# Designing a minibinder against the putative universal stress protein SH1215

A phenylalanine on one of the target's helices stands out at this site, touched by both a strand and a helix of the starting binder. The target is the putative universal stress protein SH1215 from Styela clava, possibly just one domain of it, and the binder has 65 residues.

Target sequence: MAEYTELENQEEDGGLRIMVCVDGSNHADAAFDFYVGNFHRPENRVIFIHVANLIMPSNIYTGGMGVMIPSGPSQDDVQKERKRVKELKEKYHEKCMQMGVKKHEFVAFMEGDHGLGATIVDAAKKRSVNTIVCGCRGLGAIRRTILGSVSDYVLHHSHVPTLICPKKSRN

Starting binder: MVEIEIRRTEGREILFLRFFEDDEEIILIFAENISDSSEEERKAAERMLRYILEFMRRVLRRLRR

This is the structural model for those sequences.
Amino acid sequence: MAEYTELENQEEDGGLRIMVCVDGSNHADAAFDFYVGNFHRPENRVIFIHVANLIMPSNIYTGGMGVMIPSGPSQDDVQKERKRVKELKEKYHEKCMQMGVKKHEFVAFMEGDHGLGATIVDAAKKRSVNTIVCGCRGLGAIRRTILGSVSDYVLHHSHVPTLICPKKSRN
Amino acid sequence: MVEIEIRRTEGREILFLRFFEDDEEIILIFAENISDSSEEERKAAERMLRYILEFMRRVLRRLRR
């Protein structure tokens, strides 16, 4: 189940709400590190977003309608994804504590019907995000595509400023 | 070597920064929606852009050696 945190203030502190897209890759790690090293201010809030394509069938988490979707993922797939999400959340919490990013939260979503990029853009709108930060997939070793397909989609379809951060060049 | 490109399309402004150091290409890309923004959204985008410009100034000083 995704967990949300409301913004506490209407606010006089003036911090930006920064969404960072994470998937466990080195590109996502590098994007976050680059943001923190160059642009982060203590008043900013970092909202980590992870979108999975195998998280629980959407109708289970609240007990709403329907119970089981026959074409849904297996229990093993669900458990693997839950573990991955938990590990990502713990990883980025630890990175934030080590780097002094006190205002942070982590949200996980199931990929929507229109794809990963669209899901990210919609999430940014719903959370009143001021800026989206993504990694630039494929920039280091492969030259034919400067951006991964998801980063390209977000860059061109987002309604907020979008920052595509480079992969760290050190090795 | 540093390459700087600004593209303006209908509704978006895209800034490309390319750094070429030691056989690696490092690209920083910033895109901003320049239409239908509220005053608060514009202020937030301006603050992020200011941080990017300061970053660019630091890089350019380093490369002028």

Nothing here is measured in a lab: both the structures and the outcomes are computed predictions.

The binder's third strand pairs with the target strand carrying Thr162 and Ile164, while its helix lies across target Leu16, Phe34 and Phe39. Each candidate makes replacements in the best binder so far, which I call the template, and is compared with it.

## 1. Arg18Val

If I had to sum up the prediction for Arg18Val in a word, it'd be worse, and by a lot. Arg18, on the binder's second strand, has no steady target contact, yet the valine version cannot be placed reliably on the target. The contacts don't explain this loss.

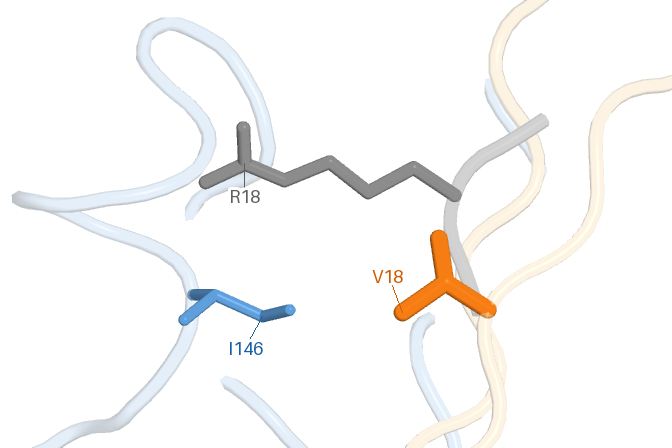
Arg18Val near target Ile146, with the old side chain gray, the new one orange and target residues blue. Here and below, any dashes link polar atoms that lie close in one sampled model; the description keeps to bonds found in a majority of the models.

## 2. Leu28Tyr and Phe55Leu

The Leu28Tyr/Phe55Leu mutant should bind less avidly than the template. Strand residue Leu28 rests on target Phe34 and Leu163, and helix residue Phe55 covers target Phe34, Asn38 and Phe39. No dependable binding mode emerges. Both replacements reshape one hydrophobic patch, so either could be responsible.

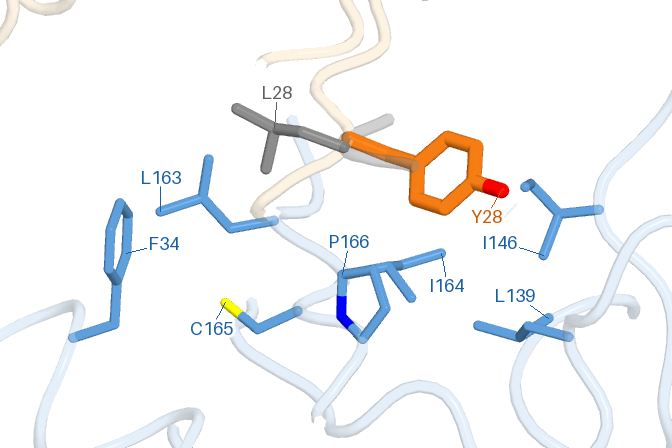
Leu28Tyr with target residues including Phe34, Leu163 and Cys165.

## 3. Arg47Tyr

With Arg47Tyr, predicted binding weakens. From the binder's helix, Arg47 hydrogen-bonds to the backbone of target Gly14 and leans on Leu16. The variant's placement is uncertain, but a stiff ring may suit this target loop less well than a long, flexible, positive side chain.

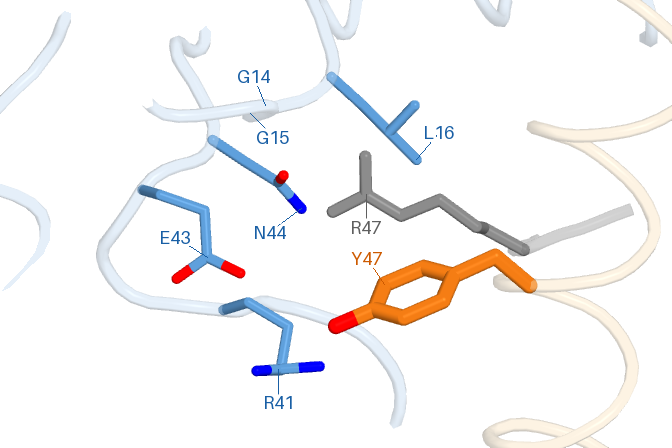
Arg47Tyr overlaid on the template's pose, near target Gly14, Gly15 and Leu16.

## 4. Glu25Ser

Glu25Ser has essentially no effect on predicted binding. Glu25, on the third strand, only grazes target Leu139 and Arg143, and serine makes no steady contact. There seems to be little to lose here, and the template stays.

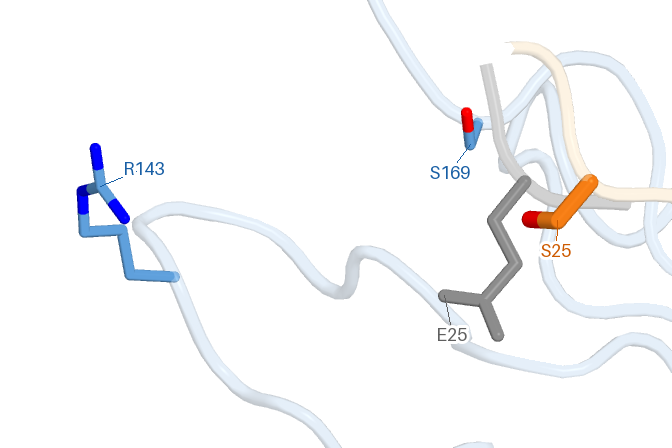
Glu25Ser with target Arg143 and Ser169.

## 5. Phe55Lys

The Phe55Lys variant is predicted to be a much worse binder than the template. The ring that covers target Phe34, Asn38 and Phe39 is gone, and no reliable complex forms in the model. Lysine is probably a poor substitute, offering a charge and a thin chain to an aromatic surface.

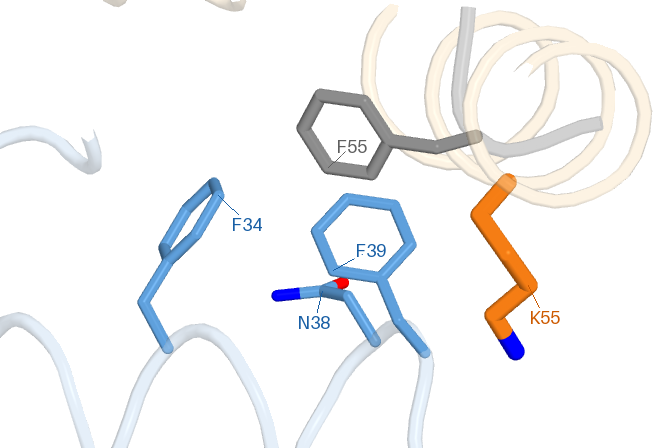
Phe55Lys overlaid on the template's pose, beside target Phe34, Asn38 and Phe39.

## 6. Arg12Leu and Tyr51Trp

My one-word summary of the prediction for Arg12Leu with Tyr51Trp is worse, and the margin is wide. Arg12, on the second strand, hydrogen-bonds to the backbone of target Ser158, which a leucine side chain cannot do. Helix residue Tyr51 lies against target Arg41, where tryptophan adds bulk. The variant has no trustworthy pose, and the two effects can't be separated.

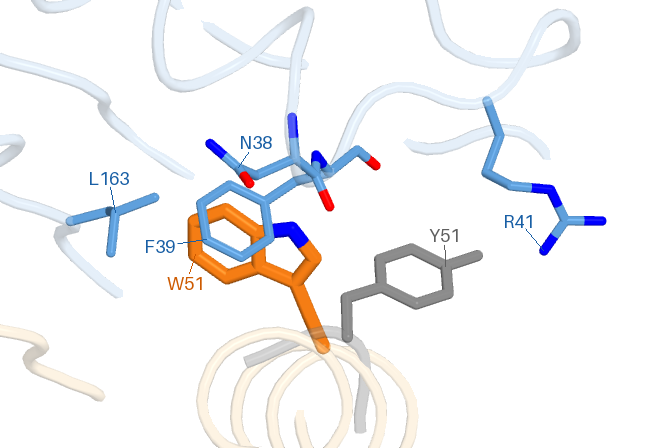
Tyr51Trp overlaid on the template's pose, near target Asn38, Phe39 and Arg41.

## 7. Leu28Ala and Ile29Arg

The Leu28Ala/Ile29Arg mutant is expected to bind less avidly than the template. Alanine removes most of the side chain touching target Phe34 and Leu163, while arginine puts a charge where the binder's backbone pairs with target Ile164. The docking becomes uncertain, and either replacement could be unsettling the strand.

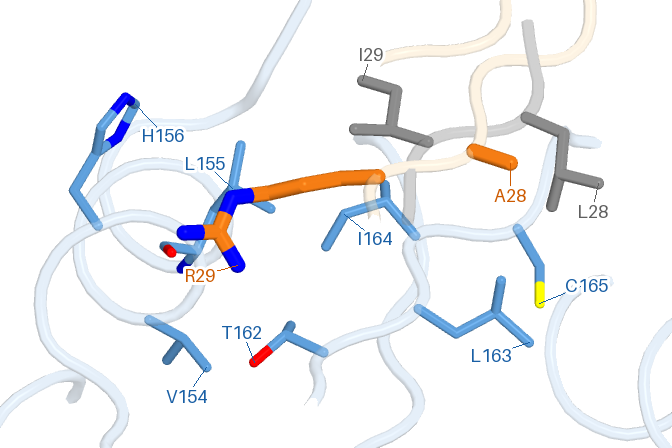
Leu28Ala and Ile29Arg overlaid on the template's pose, along target Thr162 to Cys165.

## 8. Glu32Arg

With Glu32Arg, predicted binding improves greatly. Glu32, on the third strand, has no steady target contact, and arginine merely brushes target Pro161. Elsewhere, binder Glu40 gains a hydrogen bond to target Asn130. These small changes hardly explain the gain, so the charge reversal may act indirectly. This candidate becomes the template.

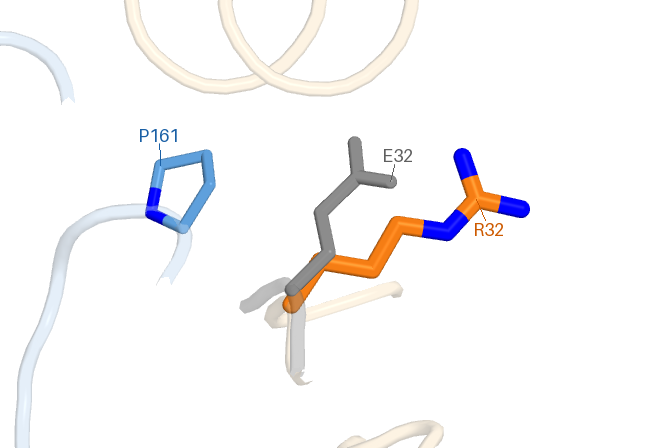
Glu32Arg beside target Pro161.

## 9. Leu28Thr and Met48Val

Leu28Thr with Met48Val sharply weakens predicted binding. In the new template, Leu28 nestles among target Phe34, Phe39, Leu163 and Cys165, whereas threonine keeps only a backbone hydrogen bond, to Ile164. On the helix, Val48 still reaches target Leu16 but trades Thr131 for Asn130 and Pro161.

The binder shifts, its Ile27 moves onto target Phe34 and Leu163, and its Arg12 loses hydrogen bonds to the target backbone. The two shorter side chains plausibly underfill the original interface.

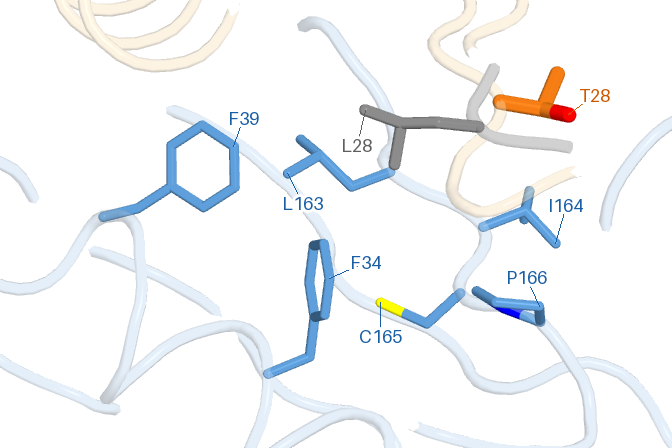
Leu28Thr with target Phe34, Phe39 and Leu163 to Pro166.

## 10. Glu21Pro and Leu28Ala

The Glu21Pro/Leu28Ala variant is modelled as a far poorer binder than the template. Glu21, on the second strand, gives up only a glancing contact with target Lys168. Ala28 loses leucine's hydrophobic packing and just skims target Ile164. The emptied pocket is a likely cause, though proline could also distort the binder's strand.

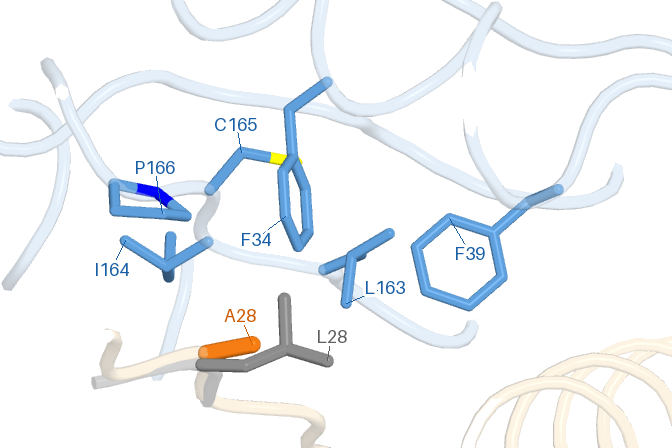
Leu28Ala with target residues including Phe34, Phe39 and Leu163.

## 11. Leu28Tyr and Glu54Lys

In a word, the forecast for Leu28Tyr with Glu54Lys is worse, and substantially so. Tyrosine brings a larger, partly polar group to leucine's pocket. On the helix, Glu54 forms a salt bridge with target Arg41, which lysine would repel. With no credible pose for the variant, both explanations remain inferences.

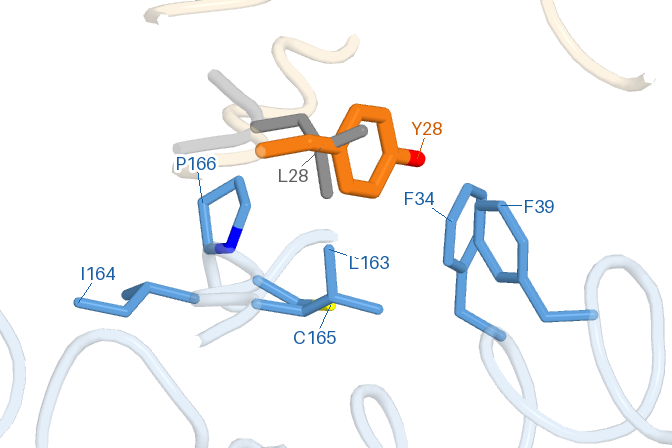
Leu28Tyr with target Phe34, Phe39, Leu163 and their neighbors.

## 12. Phe30Thr

The Phe30Thr mutant should bind far less avidly than the template. On the third strand, Phe30 spreads over target Pro161, Thr162 and Leu163. Threonine instead touches target Leu155 and makes a backbone hydrogen bond with Thr162.

The binder slides, gaining a salt bridge from its Glu3 to target Arg144 but losing the hold of its Arg12 on target Leu155, His156 and Ser158. This single replacement suggests that the large ring helps seat the strand.

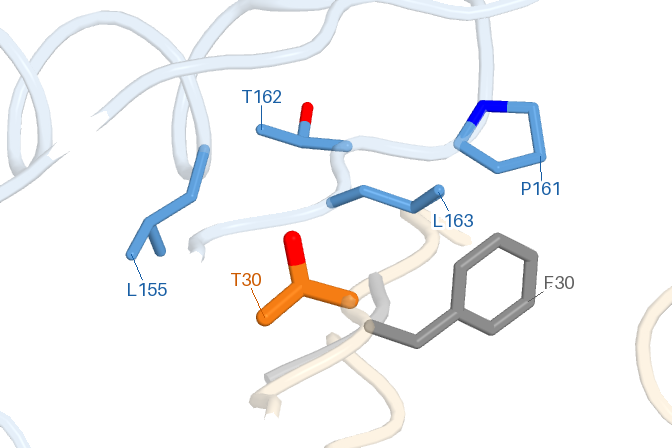
Phe30Thr with target Leu155, Pro161, Thr162 and Leu163.

## 13. Leu28His and Glu54Phe

With Leu28His and Glu54Phe, predicted binding drops steeply. Histidine brings a polar ring to the hydrophobic pocket by target Phe34, and phenylalanine cannot form the salt bridge with target Arg41. The complex is too uncertain to show new contacts, and neither replacement can be singled out.

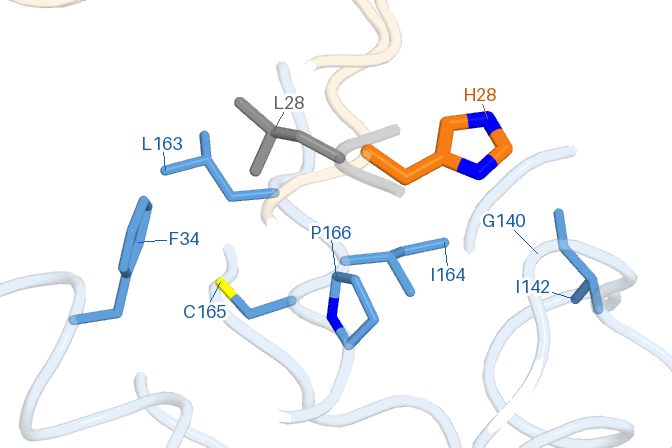
Leu28His with target residues including Phe34, Leu163 and Cys165.

## 14. Ile26Lys and Asn33Lys

Ile26Lys with Asn33Lys improves predicted binding. Both sit on the third strand. Ile26 touches target Pro166 and Lys168, while Lys26 keeps Pro166 and hydrogen-bonds to Ser169 and the backbone of Lys167. Asn33 only grazes target Ser158 and His159, whereas Lys33 settles against His159. Binder Arg12 also moves its backbone hydrogen bond from target Leu155 to His157.

Lysine's long chain and polar tip seem to suit these target loops, though the credit belongs to the pair. Both carry forward into the template.

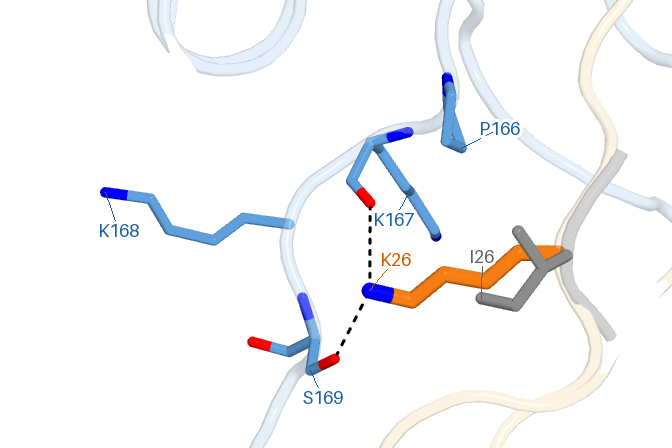
Ile26Lys with target Pro166, Lys167, Lys168 and Ser169.

## 15. Tyr51Asp

The Tyr51Asp variant is predicted to be about as good a binder as the template. Tyr51 lies against target Phe39 and Arg41. Aspartate still touches Phe39 and forms a salt bridge with Arg41, but binder Glu54 loses its own bridge to that arginine. It looks like an even trade, so tyrosine stays.

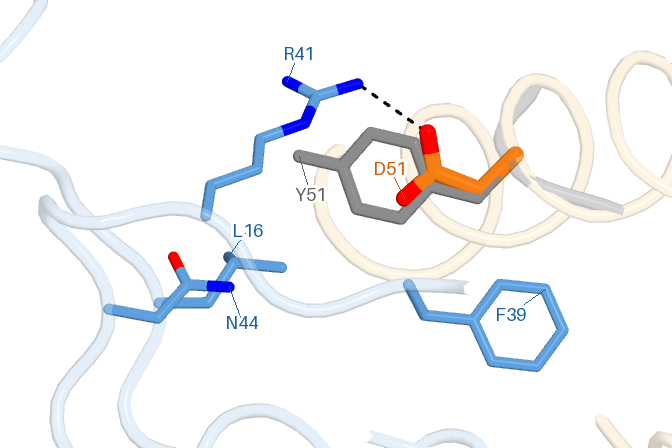
Tyr51Asp with target Leu16, Phe39, Arg41 and Asn44.

## 16. Glu25Gln and Arg47Lys

Summed up in a word, the prediction for Glu25Gln with Arg47Lys is neutral. In this template, Glu25 touches target Leu139 and forms a salt bridge with Arg143, and glutamine loses both. Lys47 stays against target Leu16 but drops the hydrogen bond to Gly14. These polar links appear dispensable, and the template is unchanged.

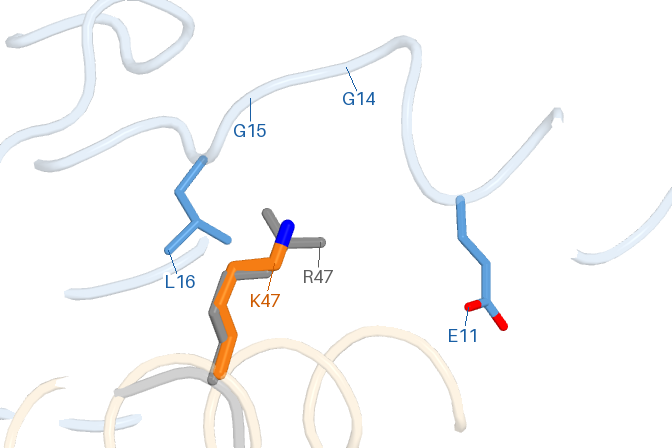
Arg47Lys with target Glu11, Gly14, Gly15 and Leu16.

## What this target wants

The best design overall is candidate 14, carrying Ile26Lys, Glu32Arg and Asn33Lys. It is predicted to bind far better than the start, with a confidently modelled interface.

Final binder: MVEIEIRRTEGREILFLRFFEDDEEKILIFARKISDSSEEERKAAERMLRYILEFMRRVLRRLRR

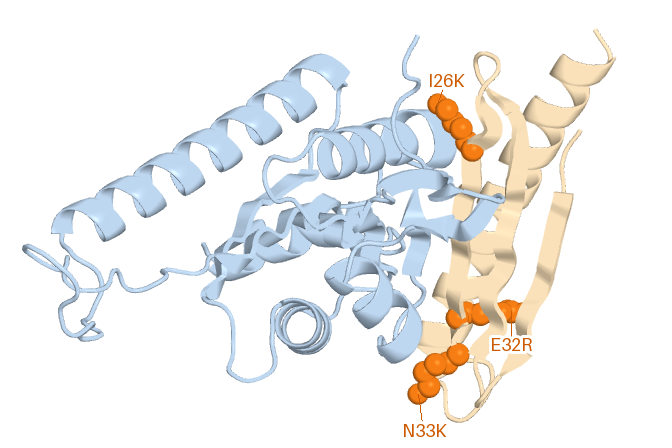
The final complex, with the target pale blue, the binder pale orange and side chains that differ from the start as orange spheres.

The predictions favor a binder strand paired with target Thr162 and Ile164 through the backbones of Ala31 and Ile29, supported by hydrophobic side chains. Binder Phe30 covers target Pro161 and Leu163, and Phe55 covers target Phe34 and Phe39. Binder Leu28 fills the pocket between them, and every candidate replacing it fares worse, although always with a second replacement present.

Around that core, the predictions favor arginine at binder position 32, lysines at 26 and 33 together, and keeping Arg18, whose role is unexplained. Position 47 accepts arginine or lysine but fares worse with tyrosine. Keeping Arg12, Met48 and Glu54 is prudent, though none is tested alone. Position 25 tolerates neutral polar residues, and position 51 accepts aspartate.

Above all, the predictions argue against small, polar or charged side chains in place of the binder's Leu28, Phe30 and Phe55, and against tyrosine at 28.